The target is a bacterial OmpA-like domain-containing protein.

Target sequence: MDEGGKWTLKADFLFDFDKAVLNPQYYPMLDNVATVISQNPDLDVEIIGHTDSIGTPEYNSGLSVRRAQAVKTYLTNKGIAASRLSVKGMGESAPIASNTTREGRAKNRRVELNPIWR

Starting minibinder: SKEFEKVFELSKELLKALEKGKVDKEMKKIVKELRKALYDVDEDDDDEAKKLLSTLKKVGKRRPEYSNVFNSFKKYYEALQ

Folding the sequences together gives this model.
Amino acid sequence: MDEGGKWTLKADFLFDFDKAVLNPQYYPMLDNVATVISQNPDLDVEIIGHTDSIGTPEYNSGLSVRRAQAVKTYLTNKGIAASRLSVKGMGESAPIASNTTREGRAKNRRVELNPIWR
Amino acid sequence: SKEFEKVFELSKELLKALEKGKVDKEMKKIVKELRKALYDVDEDDDDEAKKLLSTLKKVGKRRPEYSNVFNSFKKYYEALQ
């Protein structure tokens, strides 16, 4: 998943279009994340949602927060203390690829899980 | 292509205008359809281009002031055939 010490999860795998309800077939991926967090008591995780540029910044900001929150909620249900998980939504403001191509938009639609070691 | 990028940007601006404006229940559904069509569109995918074209036509019927966006994309689409 991540070579540089973070998880980058494609939103298209986690959620249906315009939705913030997690697709159950990706629960095993999130279970692995929960296991790593559980095995490392000094590890906190920042969960950041991102969208492509389709739609207004206001609309996309809300969607990105709801998606990050859905990931946090799943992890807390697996036993991770809520105080170890923070949520942030960037909407469309931090693209990693072109928003003028379908492939680039798909890459921008993501949830990043950033480890914060204490 | 430059033509696709121009029409794509026009469609994005139309979506933004519609999302900011007060729209009735029927138009809200069309706005959602437009957003989805823009989400998936690629200039090389005929099925996705047809979906965008169809949705822009619906917008133009409900909001005639935006019929030029439909006409612009239709011209581009026909040039690809």
């Amino acid at each position: 998943m991540d070579e540089g010490g973070k998880w980058t999860l494609k939103a298209d795998f986690l959620f249906d279009f315009d939705k913030a309800v997690l697709n159950p077939q990706y629960y095993p991926m999130l279970d692995n994340v929960a296991t790593v967090i559980s095995q490392n008591p000094d590890l906190d995780v920042e969960i950041i949602g991102h969208t492509d540029s389709i739609g207004t910044p206001e609309y996309n900001s809300g969607l990105s927060v709801r998606r990050a929150q859905a990931v946090k909620t799943y992890l807390t249900n697996k036993g991770i203390a809520a105080s170890r998980l923070s949520v942030k939504g960037m909407g469309e403001s931090a693209p990693i690829a072109s928003n003028t191509t379908r492939e680039g938009r798909a890459k921008n639609r993501r949830v990043e899980l950033n480890p914060i070691w204490r | 292509s430059k033509e696709f990028e121009k029409v794509f940007e026009l469609s994005k601006e139309l979506l933004k205008a519609l999302e900011k404006g007060k729209v009735d229940k029927e138009m809200k559904k069309i706005v959602k359809e437009l957003r989805k069509a823009l989400y998936d569109v690629d200039e090389d995918d005929d099925d996705e281009a047809k979906k965008l074209l169809s949705t822009l036509k619906k917008v133009g019927k409900r909001r005639p002031e935006y019929s030029n966006v439909f006409n612009s994309f239709k011209k581009y689409y026909e040039a690809l055939q």

Every structure and binding outcome here comes from computation, not from experimental measurement.

Problem: What does the swap R35Y, in the binder's second helix, do to the starting design?

Solution: The variant is expected to be a much weaker binder. Arg35 forms a salt bridge with target Asp18, hydrogen-bonds to the Ile54 backbone and lies against Phe17 and Tyr59. With tyrosine, no reliable complex emerges, plausibly because a rigid, neutral ring cannot replace arginine's charge and flexibility. The starting design remains the baseline.

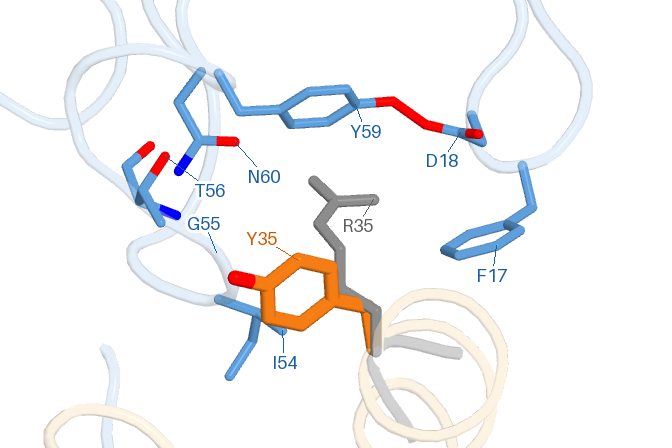
R35Y near target Phe17, Asp18, Ile54 and Tyr59, with the old side chain gray, the new one orange and target residues blue. Dashes in these pictures mark polar contacts in a single prediction; the text counts only contacts that most of the models share.

Problem: How do Y39V in the second helix and D45Y in the following loop fare together?

Solution: The pair is predicted to bind far more weakly and is dropped. Tyr39 hydrogen-bonds to target Asp12 and Arg109 and rests on Phe17, while Asp45 pairs with the charge of target Arg102. Valine lacks the ring and hydroxyl, and tyrosine lacks the negative charge. Either loss could explain why the binder finds no dependable placement.

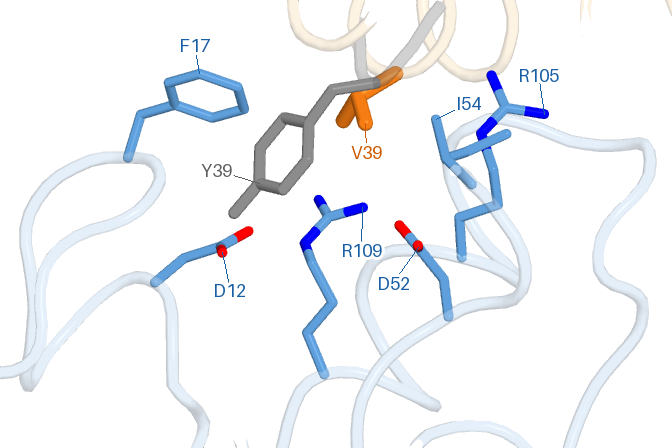
Y39V overlaid on the earlier pose, near target Asp12, Phe17 and Arg109.

Problem: What happens with K36W, also in the second helix?

Solution: A much weaker binder is expected, so Lys36 stays. The lysine lies against target Phe17, which might seem a good partner for tryptophan, yet the modelled binding mode becomes uncertain. The bulky ring may not fit where a slender chain does.

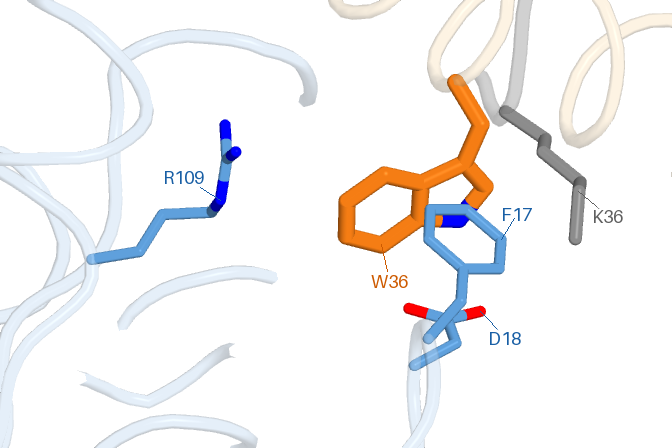
K36W overlaid on the earlier pose, near target Phe17, Asp18 and Arg109.

Problem: What comes of combining R35F and L38M in that helix?

Solution: This variant is predicted to bind far more weakly, and neither swap is kept. Leu38 touches target Ile54, and its backbone hydrogen-bonds to Arg105. Methionine could in principle do both, whereas phenylalanine cannot make the salt bridge from Arg35 to target Asp18. As with R35Y, no trustworthy complex forms, which casts suspicion on position 35 without clearing L38M.

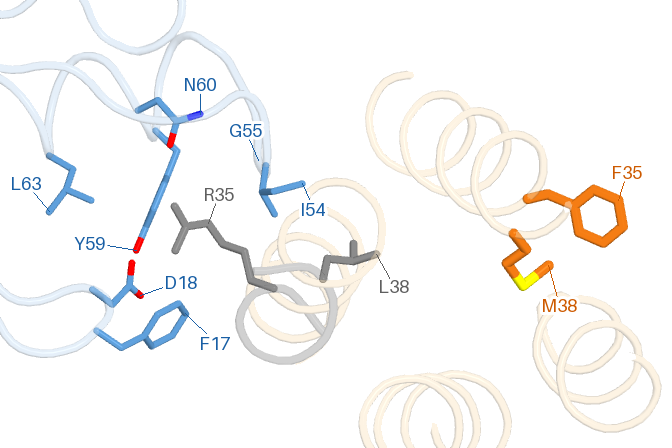
R35F and L38M overlaid on the earlier pose, near target Phe17, Asp18, Ile54 and Tyr59.

Problem: How does F4Y, early in the first helix, compare with the baseline?

Solution: It is predicted to bind more tightly and becomes the new baseline. Phenylalanine and tyrosine both only graze target Thr100. The added hydroxyl makes the ring more polar, but the contacts do not explain the gain.

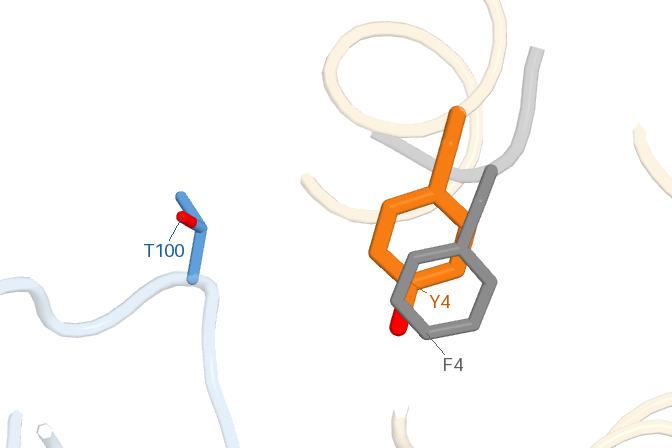
F4Y beside target Thr100.

Problem: What is the effect of D42H, in the loop after the second helix?

Solution: The histidine variant is expected to be a far weaker binder, so Asp42 is retained. The aspartate sits against target Arg102 and hydrogen-bonds to its backbone. Histidine is larger and usually neutral, probably a poorer match for this positive site, and the binder no longer has a convincing position.

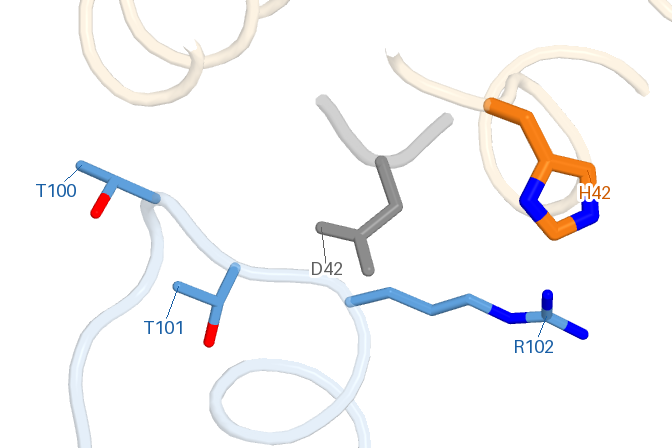
D42H near target Thr100, Thr101 and Arg102.

Problem: How does the binder respond to Y39F in its second helix?

Solution: It is predicted to bind much more weakly, and the baseline stands. Tyr39 rests against target Phe17 and Arg109, hydrogen-bonds to Asp12 and Arg109, and reaches Arg105 through its own backbone. Phenylalanine removes only the hydroxyl, yet no reliable complex remains. This suggests that the hydroxyl's bonds are central, and the earlier variant containing Y39V lacks them too.

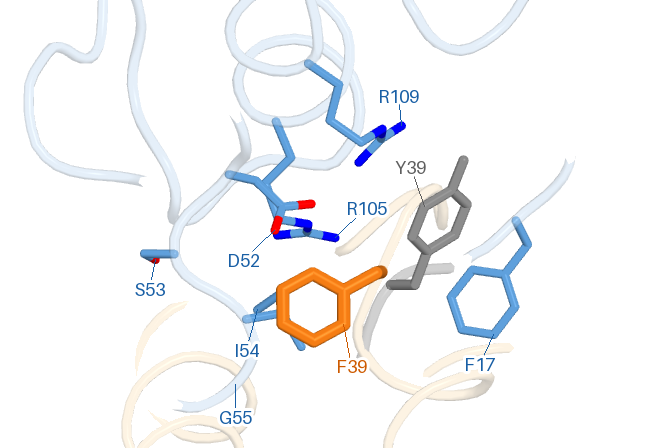
Y39F overlaid on the earlier pose, near target Phe17, Arg105 and Arg109.

Problem: Where do K12S in the first helix and V41Q in the loop after the second leave the design?

Solution: The result is expected to be a weaker binder and is set aside. Lys12 hydrogen-bonds to target Ser53 and lies along Ser53 and Ile54, which the short serine only brushes. Gln41 preserves the bond from the binder's backbone to target Arg105. Elsewhere, binder Leu15 loses touch with target Gly55, and binder Asp42 loses its hydrogen bond to target Arg102. Serine's short reach is a plausible cause, though the trial does not separate the swaps.

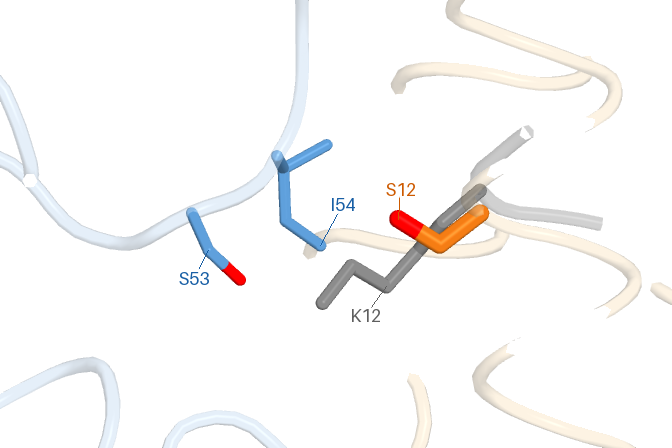
K12S beside target Ser53 and Ile54.

Problem: What about V41E alone, in the same loop?

Solution: A far weaker binder is predicted, so Val41 stays. Valine hydrogen-bonds to target Arg105 through its backbone, which glutamate could also do, yet the variant cannot be placed with confidence. The contacts leave this unexplained. Since the variant with neutral Gln41 still docks, the added charge may be the difficulty.

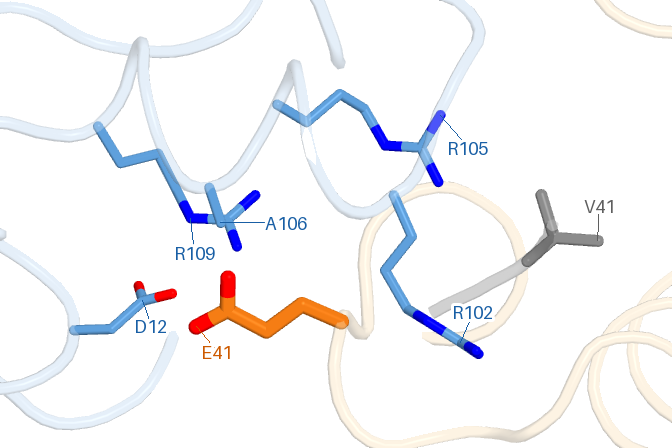
V41E overlaid on the earlier pose, near target Asp12, Arg102, Arg105 and Arg109.

Problem: How do K12R and L15A, both in the first helix, perform together?

Solution: They are predicted to make the design bind much more weakly and are discarded. Lys12 engages target Ser53 and Ile54, while Leu15 covers Ile54 and Gly55. Arginine keeps the charge but has a broader tip, and alanine gives up most of leucine's hydrophobic surface. Either could be why no credible complex appears.

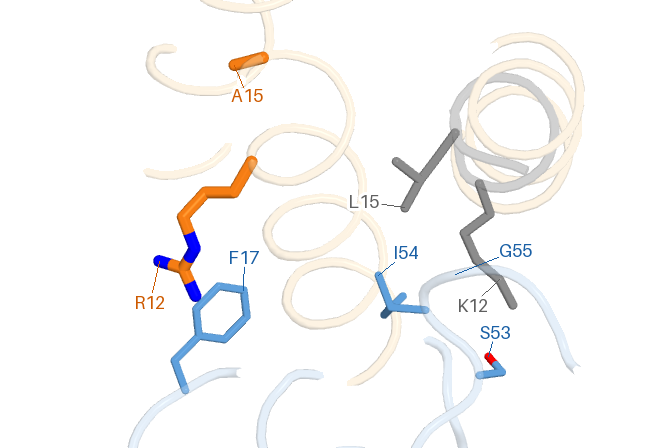
K12R and L15A overlaid on the earlier pose, near target Ser53, Ile54 and Gly55.

Problem: What follows from F8L and K16E in that same helix?

Solution: The variant is expected to be a much weaker binder, leaving the baseline unchanged. Phe8 touches target Thr100 and Arg105, but leucine reaches only Thr100, and the backbone of binder Tyr39 also loses its bond to Arg105. Glu16 lies against target Gly55 and Thr56 just as lysine does. A looser hold on Arg105 may be responsible, although the charge reversal could also contribute.

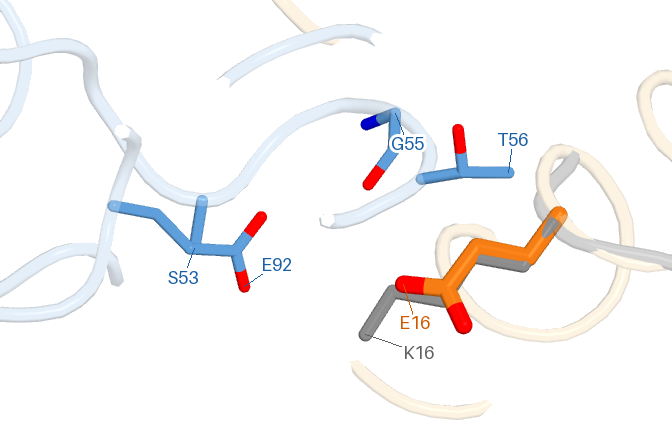
K16E near target Ser53, Gly55, Thr56 and Glu92.

Problem: What do K2E and E19M, toward opposite ends of the first helix, do together?

Solution: The pair is predicted to bind more tightly, and both swaps join Tyr4 in the baseline. Glu19 hydrogen-bonds to the backbone of target Thr56. Methionine trades that bond for contact with Gly55, Thr56 and Tyr59, a patch that may suit a flexible, nonpolar chain. Position 2 has no lasting target contact with either residue, so E19M is the likelier contributor, but it is not tested alone.

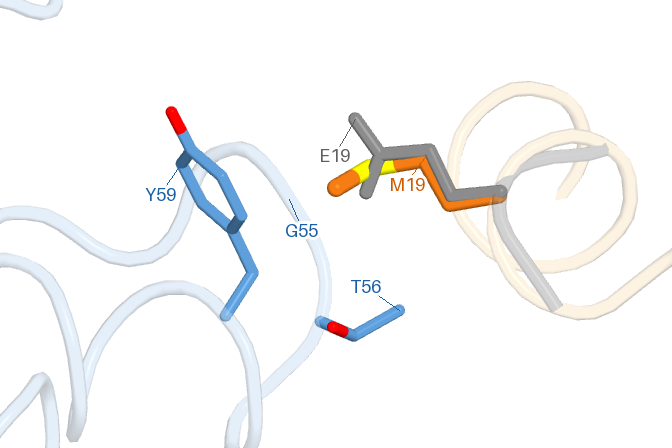
E19M beside target Gly55, Thr56 and Tyr59.

Problem: How does M19P fare at the same first-helix position?

Solution: With proline, the design is expected to be a far weaker binder, so Met19 stays. Methionine spreads across target Gly55, Thr56 and Tyr59, while the proline variant has no dependable binding mode. Unlike methionine or glutamate, proline has little reach and no backbone amide hydrogen, so it may both give up contact and distort the helix.

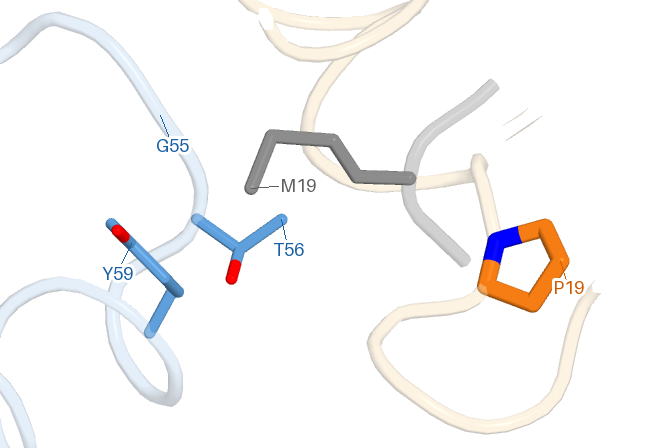
M19P beside target Gly55, Thr56 and Tyr59.

Problem: What is the outcome of R63K in a later loop with F70Y in the fourth helix?

Solution: The variant is predicted to bind about as tightly as the baseline, and the swaps are not adopted. Neither position keeps steady contact with the target before or after, which fits the small effect of these conservative changes.

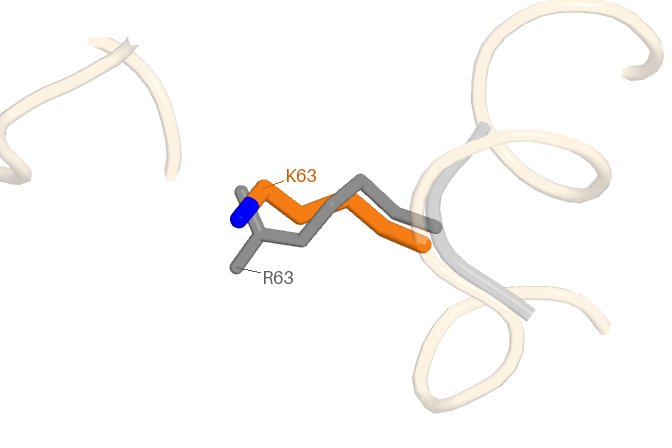
R63K, with no target residue close enough to be drawn.

Problem: What does L15F do in the first helix?

Solution: It is expected to give a weaker binder, so Leu15 is kept. Phenylalanine still meets target Ile54 and Gly55, as leucine does, but binder Asp42 loses its hydrogen bond to the backbone of target Arg102. The larger ring may shift how the binder sits. Together with the variant containing L15A, this hints that a medium-sized side chain fits best.

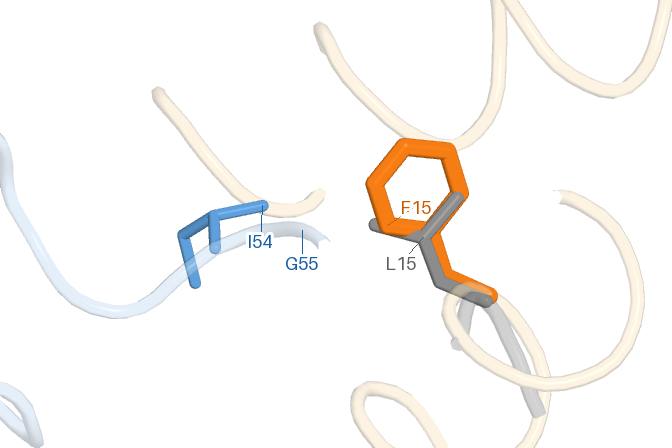
L15F beside target Ile54 and Gly55.

Problem: How does N71E, in the fourth helix, compare with the baseline?

Solution: Predicted binding is essentially unchanged, and the baseline is retained. Neither asparagine nor glutamate makes sustained contact with the target, so the new charge appears to matter little here.

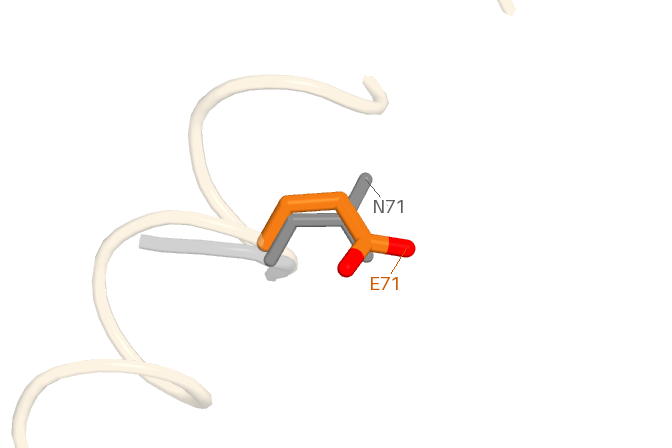
N71E, with no target residue close enough to be drawn.

The best design overall carries K2E, F4Y and E19M. It is predicted to bind far more tightly than the start, with a confidently modelled interface.

Final sequence: SEEYEKVFELSKELLKALMKGKVDKEMKKIVKELRKALYDVDEDDDDEAKKLLSTLKKVGKRRPEYSNVFNSFKKYYEALQ

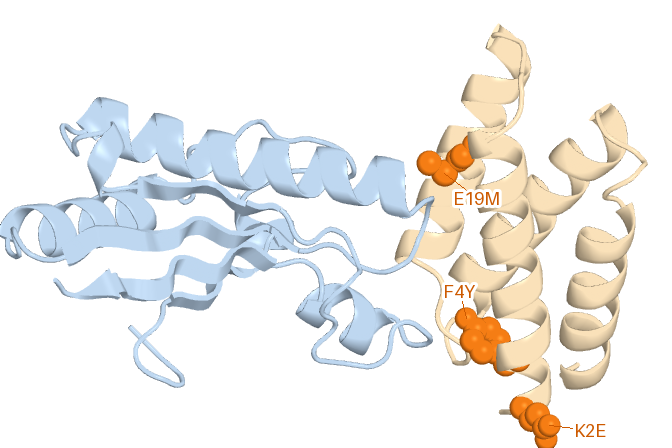
The final complex, with the target pale blue, the binder pale orange and side chains that differ from the start as orange spheres.

Against this target, the predictions favor keeping the polar anchors in and after the binder's second helix. Position 35 calls for arginine, which in the final model pairs with target Asp18 and hydrogen-bonds to Tyr59. Position 39 calls for tyrosine, with its hydroxyl at target Asp12 and its ring against Phe17 and Arg109. Slender Lys36 suits target Phe17, and Asp42 suits Arg102, which binder Asp45 also engages. The backbones of binder residues 38, 39 and 41 hold target Arg105.

Along the first helix, the predictions favor covering the target's loop from Ser53 to Thr56 with the long chain of Lys12, the medium hydrophobic Leu15 and the flexible Met19. Binder Phe8 adds a ring against target Thr100 and Arg105, and Tyr4 helps for reasons that remain unclear. The preferences at binder positions 8, 12, 19 and 45 rest partly or wholly on paired swaps and are less certain.

The predictions argue against aromatic rings at binder positions 15, 35 and 36, losing the hydroxyl at 39, glutamate at 41, histidine at 42 and proline at 19. The swaps tried at 63, 70 and 71, away from the interface, offer no predicted gain.